# A helical minibinder for an ArnR1-like winged helix-turn-helix protein

Target, an archaeal ArnR1-like winged helix-turn-helix domain-containing protein: MKRRPNVLIMMELLELVIREPRGPTRLAQAANLNYQRCDEFIRMLSERGLIARDVREGHETYAATPKGVSLFMRWAEIFEELHLS

Starting minibinder, 93 residues: DDINDNYYFFYFLFAFFDILLEALKKKRKKKKKKKKEEEEEEDYEDDEDDEEIIEAAVRTAIELARKYDYDAADDFRYMYDLLLDKLRRRRAA

This is the structural model for those sequences.
Amino acid sequence: MKRRPNVLIMMELLELVIREPRGPTRLAQAANLNYQRCDEFIRMLSERGLIARDVREGHETYAATPKGVSLFMRWAEIFEELHLS
Amino acid sequence: DDINDNYYFFYFLFAFFDILLEALKKKRKKKKKKKKEEEEEEDYEDDEDDEEIIEAAVRTAIELARKYDYDAADDFRYMYDLLLDKLRRRRAA
């Protein structure tokens, strides 16, 4: 496995913001993505209502919505049913 | 370009996860009934059936996406390869 497909990256991003809200810089670093690439995924997830943006004192963070949690839980449950966690 | 396909990608991703989960849970319910009647080890048979379930779900998702001119085949084939590799490694352990 040489490259992460888009679905794997998006599930990793969802997991990260489920654990705690994160700004775009910390999210890109945690997911091992350049900032432009990470911004593209953030927009994709935000447009579908899977994460929500919050801006306080000029600091931007993202957190998972209930819909985003629901998608990630389906992903995690598949691994549980297959005994792969 | 990925953004423009965003709606269909997540629509088919939710569908794929639901199809796969339903099939896996249905198989597990059937196995629980069998265990109630018999004493058996379950690991080897689960892996073989699980591979067939994953293949069918991936095929269905790719075929459904193609009807809407949405090419998600690379992502779903990666998912298939990832899951299969993990199942086969678990089986060998």

The site was mostly helical. Its nonpolar surface included the target's Val7, Met10, Leu45, Leu50, Leu71, Trp75, Ile78, Phe79 and Leu82, among charged residues such as Glu47, Arg48, Arg74, Glu77 and Glu81. The binder laid its first helix along this surface, while its second and third helices met the region around target Leu82. Structures and effects on binding were all computed, and none was measured. Each design was compared with the parent sequence, meaning the best one up to that point.

1. Y7H+F17L+R90N was predicted to weaken binding greatly. In the parent, binder Phe17 lay among the target's Met11, Leu71, Arg74, Trp75 and Ile78. Binder Tyr7 rested against target Arg48, and binder Arg90 hydrogen-bonded to the backbone of target Leu82. All three replacements were smaller and may have fallen short of these partners, but the complex was too uncertain to show their contacts.

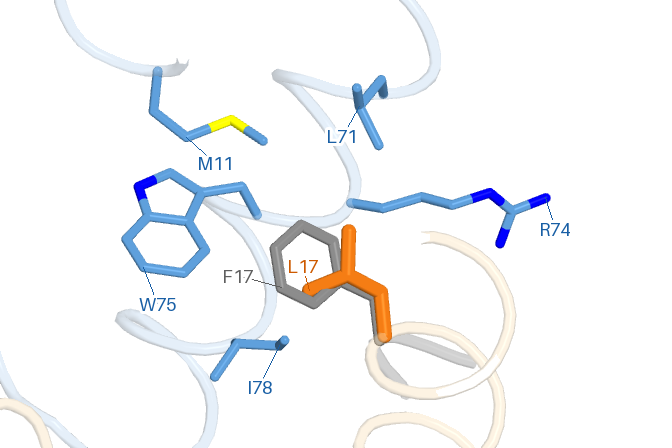
F17L beside target Met11, Leu71, Arg74, Trp75 and Ile78, with the old side chain gray, the new one orange and target residues blue. Throughout, dashed lines are the polar contacts of just the one model drawn; some don't hold up in repeat predictions, and the text doesn't count them.

2. For D2E+L24P+D50N, the prediction was much weaker binding, with no reliable placement of the binder. Its Leu24 had touched target Glu81 and Leu82, its Asp50 had touched the same leucine, and its Asp2 had no lasting partner. Proline lacks a backbone NH and disrupts helices, making L24P a plausible, though untested, cause.

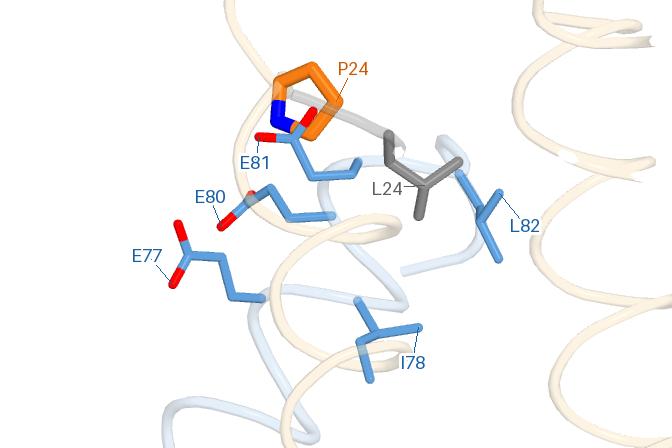
L24P, with the variant laid onto the earlier design's pose, near target Glu77, Ile78, Glu81 and Leu82.

3. R28H+D75F+L83M was also predicted to weaken binding sharply. Binder Arg28 had formed a salt bridge with target Glu81, which a shorter, mostly neutral histidine would struggle to keep. Binder Leu83 had lain against target Phe79 and Leu82, while binder Asp75 only grazed target Pro5, Asn6 and Val7. The new contacts could not be established.

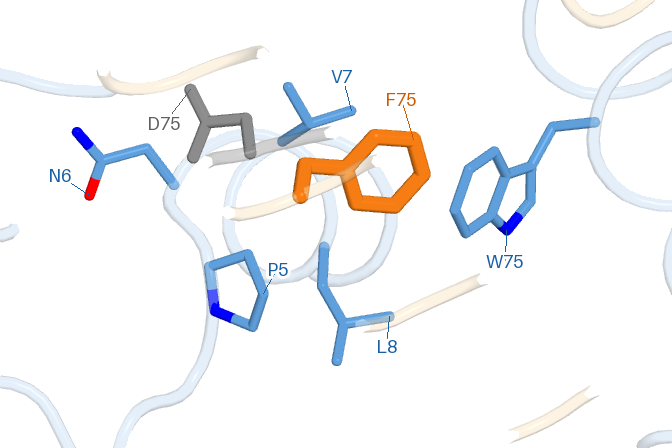
D75F near target Pro5, Asn6, Val7, Leu8 and Trp75.

4. With N6R+F10M+L83F, predicted binding fell steeply. Binder Arg6 formed a salt bridge with target Glu47, but gave up the asparagine's hydrogen bond to the backbone of target Met44 and its packing against Met44 and Arg48. Binder Met10 kept target Arg48 and Leu50 and reached Lys67, yet lost the phenylalanine's contacts with target Met10, Leu45 and Leu71. Binder Phe83 added target Ile78. The losses on the first helix probably outweighed these gains.

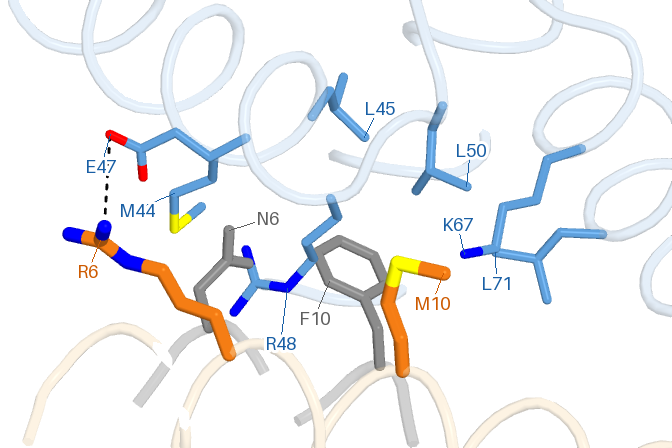
F10M and N6R among target Met44, Leu45, Glu47, Arg48, Leu50, Lys67 and Leu71.

5. I3F+F14D+D75Y was predicted to weaken binding substantially. Binder Phe14 had covered target Lys67, Leu71 and Arg74, whereas Asp14 offered only a salt bridge to Arg74. Neither new ring found a stable partner. Elsewhere, binder Leu82 and Leu87 reached target Leu8 and Leu84, respectively, while binder Asn6 and Asp18 lost packing against target Arg48 and Arg74. An ion pair appeared to be a poor exchange for aromatic packing.

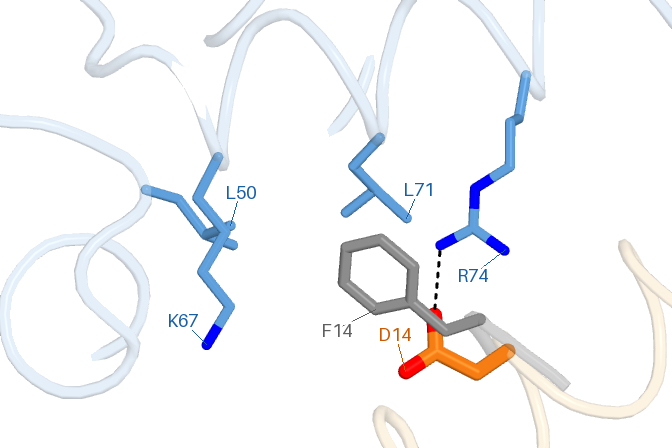
F14D beside target Leu50, Lys67, Leu71 and Arg74.

6. D75Q+R90L gave a large drop in predicted binding and an unresolved binding mode. A leucine side chain can donate no hydrogen bond, so binder Arg90's link to the backbone of target Leu82 may have gone, along with its contact with target His83. Binder Asp75 had been peripheral, and any effect of replacing it could not be separated out.

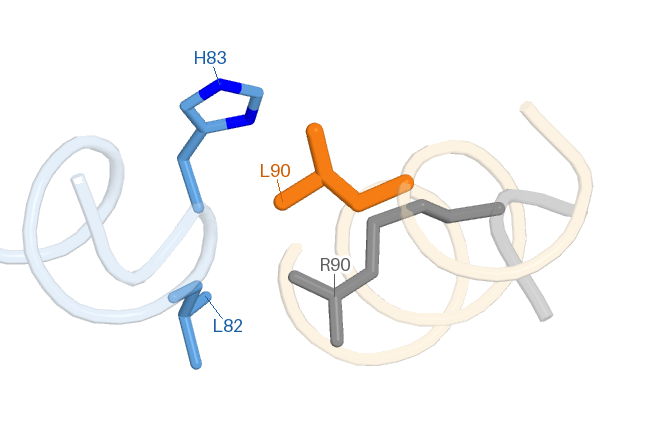
R90L near target Leu82 and His83.

7. L24K+K25E+M79V was predicted to weaken binding severely, and no dependable complex emerged. Binder Lys25 had formed a salt bridge with target Glu77 and touched Glu81, so a glutamate here might be repelled by both. L24K put a charge where the binder had met target Leu82. M79V shortened a side chain that had reached target Val7 and Trp75.

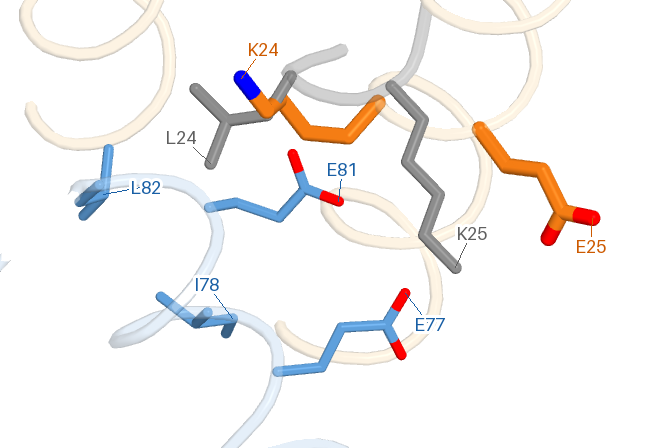
L24K and K25E facing target Glu77, Ile78, Glu81 and Leu82.

8. Modelled binding was far weaker for F9I+D75W+L87K. In the parent, binder Phe9 lay against target Val7 and Met10, and binder Leu87 against target Leu82. The replacements removed a ring from the first contact, brought a charge to the second and added bulk at the interface edge. With the binder's position in doubt, none could be singled out.

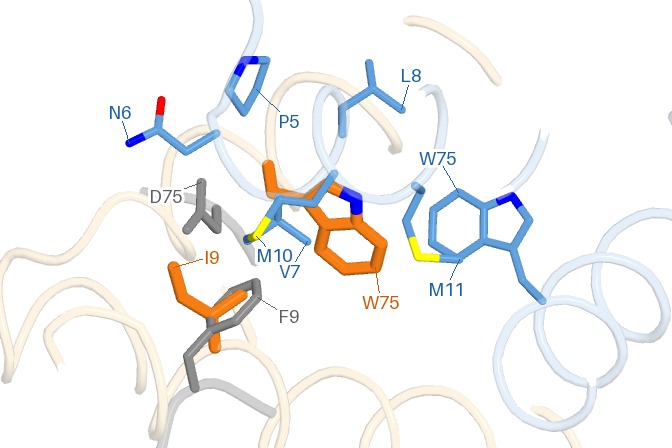
D75W and F9I near target Pro5, Asn6, Val7, Leu8, Met10, Met11 and Trp75.

9. F17Q+L21F was predicted to weaken binding greatly and yielded no trustworthy arrangement. Glutamine put a polar amide in place of the ring that had met target Leu71, Trp75 and Ile78. One turn along, phenylalanine may have crowded the space binder Leu21 occupied against target Arg74, Glu77 and Ile78. Together with design 1, this suggested that binder position 17 needed a large nonpolar side chain.

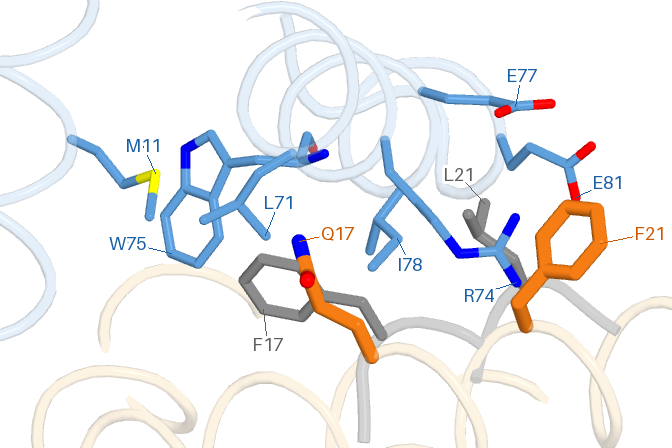
F17Q and L21F beside target Met11, Leu71, Arg74, Trp75, Glu77, Ile78 and Glu81.

10. L13V+K25Y led to a pronounced loss of predicted binding. Binder Leu13 had spanned target Val7 and Leu71, and valine is both shorter and less suited to a helix. Tyrosine could not reproduce the salt bridge from binder Lys25 to target Glu77. Either might have mattered, but the modelled complex was too unsettled to tell.

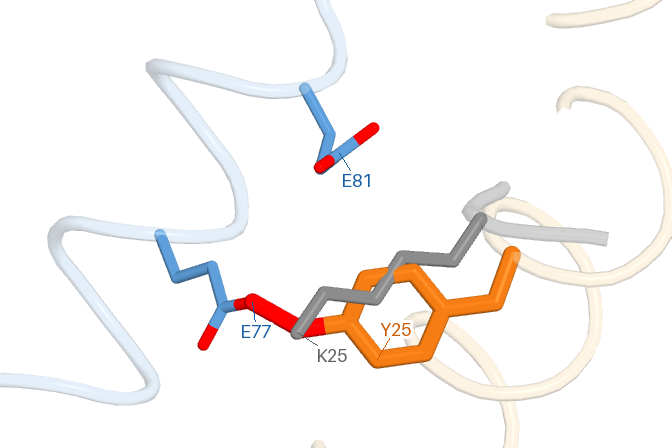
K25Y opposite target Glu77 and Glu81.

11. F10E+L83I+L87W was predicted to weaken binding heavily, leaving the new contacts undetermined. Binder Phe10 had occupied a largely nonpolar pocket of target Met10, Leu45, Arg48, Leu50 and Leu71. Burying a carboxylate there would probably be costly, even near an arginine. The other replacements reshaped two binder leucines that had both touched target Leu82.

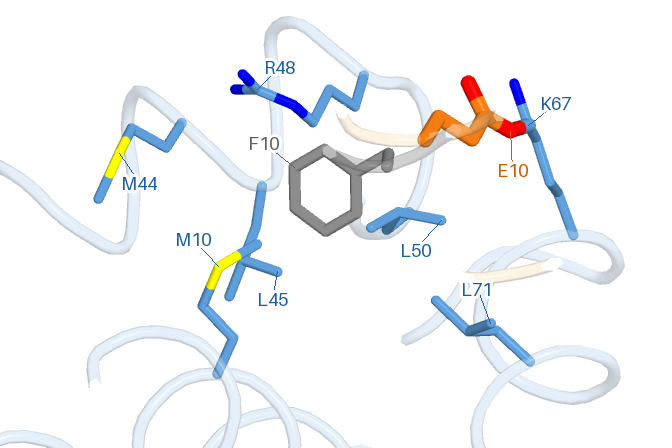
F10E among target Met10, Met44, Leu45, Arg48, Leu50, Lys67 and Leu71.

12. Y78L+L83F was predicted to strengthen binding, and it became the parent sequence. Binder Phe83 kept the leucine's contacts with target Phe79 and Leu82 and added Trp75 and Ile78. Binder Leu78 retained target Pro5 but released Leu8, which binder Leu82 now touched. Binder Phe9 and Met79 lost target Val7 and Trp75, respectively. Fuller coverage of the nonpolar patch by Phe83 was the likeliest explanation, though it was not isolated. The same replacement had appeared in design 4, where the accompanying changes may have masked a benefit.

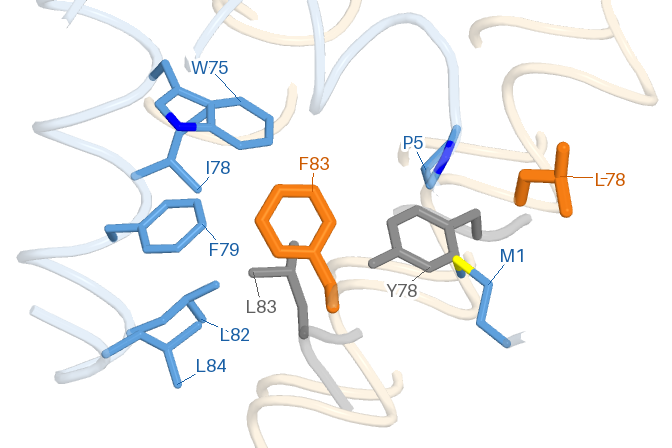
L83F and Y78L near target Pro5, Trp75, Ile78, Phe79, Leu82 and Leu84.

13. I3N+D50Q+L78D brought a further gain in predicted binding, and all three replacements were carried forward with Phe83. Binder Asn3 brushed target Glu47, where isoleucine had made no consistent contact. Binder Gln50 and Asp78 kept their predecessors' partners, target Leu82 and Pro5, and binder Phe9 regained target Val7. Removing a negative charge near target Glu81 may have helped, but such small contact changes did not clearly explain the result.

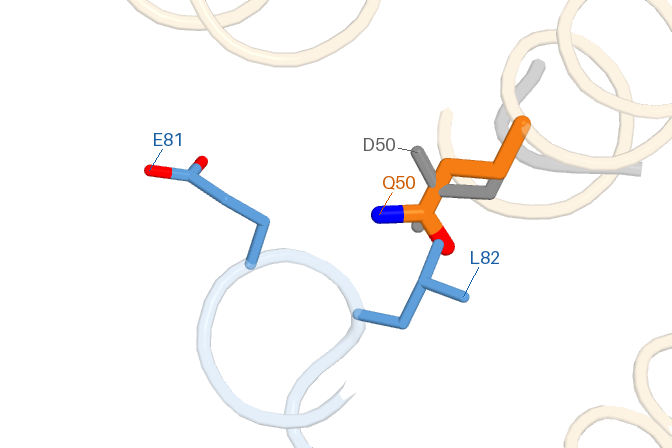
D50Q beside target Glu81 and Leu82.

14. F10Y+D18H was predicted to weaken binding drastically, and the binder could no longer be placed with confidence. Tyrosine added only a hydroxyl, but the pocket around binder Phe10, which now included target Met44, may have offered it neither room nor a polar partner. Histidine also removed the negative charge with which binder Asp18 had paired with target Arg74.

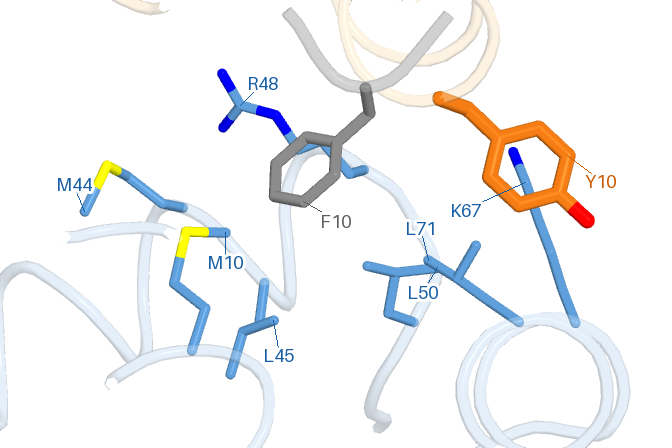
F10Y among target Met10, Met44, Leu45, Arg48, Leu50, Lys67 and Leu71.

15. Predicted binding declined with Y7D+E51M. Binder Asp7 still touched target Arg48 but formed no salt bridge, and binder position 51 remained without a partner. Binder Asn6 lost its packing against target Met44 and its hydrogen bond to Glu47, and binder Asp78 lost target Pro5. The tyrosine ring may have helped to seat this end of the first helix.

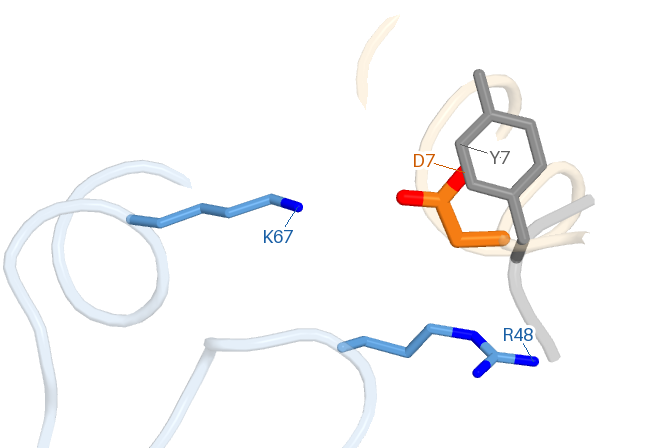
Y7D near target Arg48 and Lys67.

16. N6I+K25R+E55R was predicted to weaken binding. Binder Ile6 kept contact with target Met44 and Arg48 but lacked the asparagine's hydrogen bonds to Glu47 and the Met44 backbone. Binder Arg25 preserved the salt bridge to target Glu77 without the lysine's packing, and binder Arg55 found no partner. Binder Phe9 and Asp78 lost target Val7 and Pro5, respectively. As in design 4, losing the backbone hydrogen bond may have contributed.

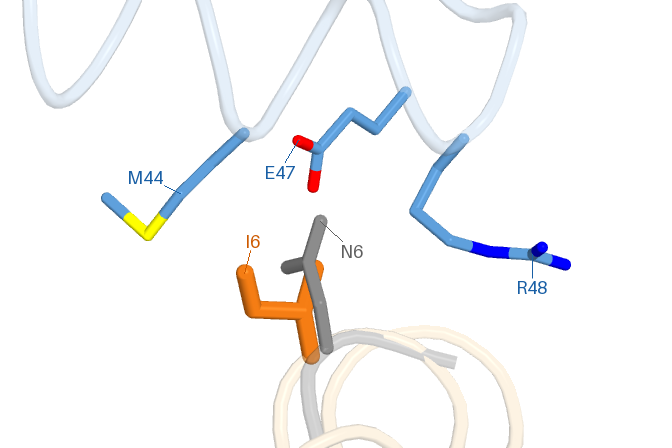
N6I beside target Met44, Glu47 and Arg48.

17. For F10Q+D75S+D81A, predicted binding was much weaker. Binder Gln10 only skimmed target Arg48, Leu50 and Lys67, abandoning Met10, Met44, Leu45 and Leu71. Binder Asn6 lost both hydrogen bonds and its packing against target Met44, while binder Ser75 and Ala81 made no persistent contact. Vacating the pocket probably loosened the neighboring turn as well.

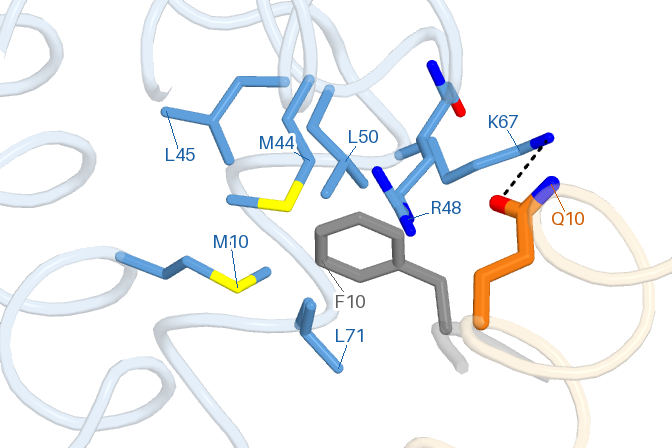
F10Q among target Met10, Met44, Leu45, Arg48, Leu50, Lys67 and Leu71.

18. D18M+L20V+R28Q was predicted to weaken binding greatly. It removed the charges behind two salt bridges, binder Asp18 to target Arg74 and binder Arg28 to target Glu81, and shortened the side chain that had met target Ile78. No well-defined complex remained in which to apportion the loss.

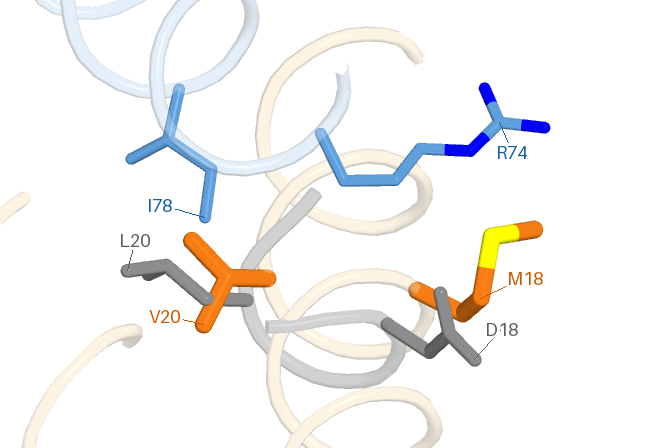
D18M and L20V near target Arg74 and Ile78.

Design 13 was the best overall. It differed from the start by I3N+D50Q+Y78D+L83F, was predicted to bind far more strongly, and had a confidently modelled interface.

Final sequence: DDNNDNYYFFYFLFAFFDILLEALKKKRKKKKKKKKEEEEEEDYEDDEDQEEIIEAAVRTAIELARKYDYDAADDFRDMYDLFLDKLRRRRAA

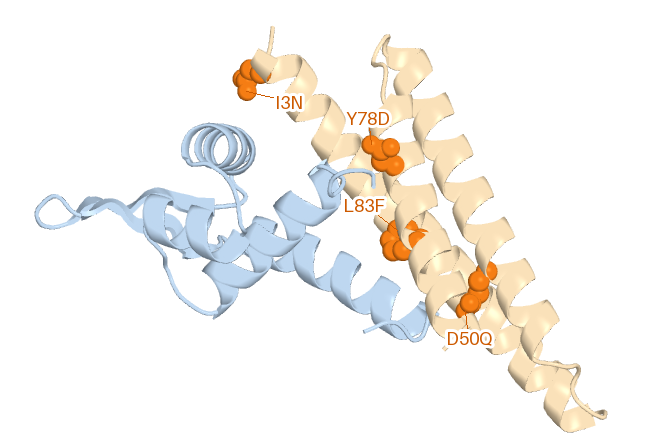
The whole final complex, with the target pale blue, the binder pale orange and side chains that differ from the start as orange spheres.

Because replacements always came in groups, the preferences of individual positions remained inferences. The predictions favored a nonpolar face on the binder's first helix, built on Phe10 in the pocket around target Leu45, Leu50 and Leu71, Phe14 over target Lys67 and Leu71, and Phe17 against target Trp75 and Ile78. Binder Phe9 and leucines 13, 20, 21 and 24 completed that face. On the third helix, they favored phenylalanine at position 83, against target Trp75, Ile78, Phe79 and Leu82, with binder Leu87 alongside. Binder positions 3, 50 and 78 accepted polar side chains.

Around this core, the predictions favored matched polar partners: binder Asn6 for target Glu47 and the Met44 backbone, Tyr7 against target Arg48, Asp18 for target Arg74, Lys25 and Arg28 for target Glu77 and Glu81, and Arg90 for the backbone of target Leu82. They argued against shrinking the core rings or making them polar, trading packing for a salt bridge, removing complementary charges, and putting proline in the first helix. No design that replaced binder Asp75 was favored either, although its contacts did not explain why.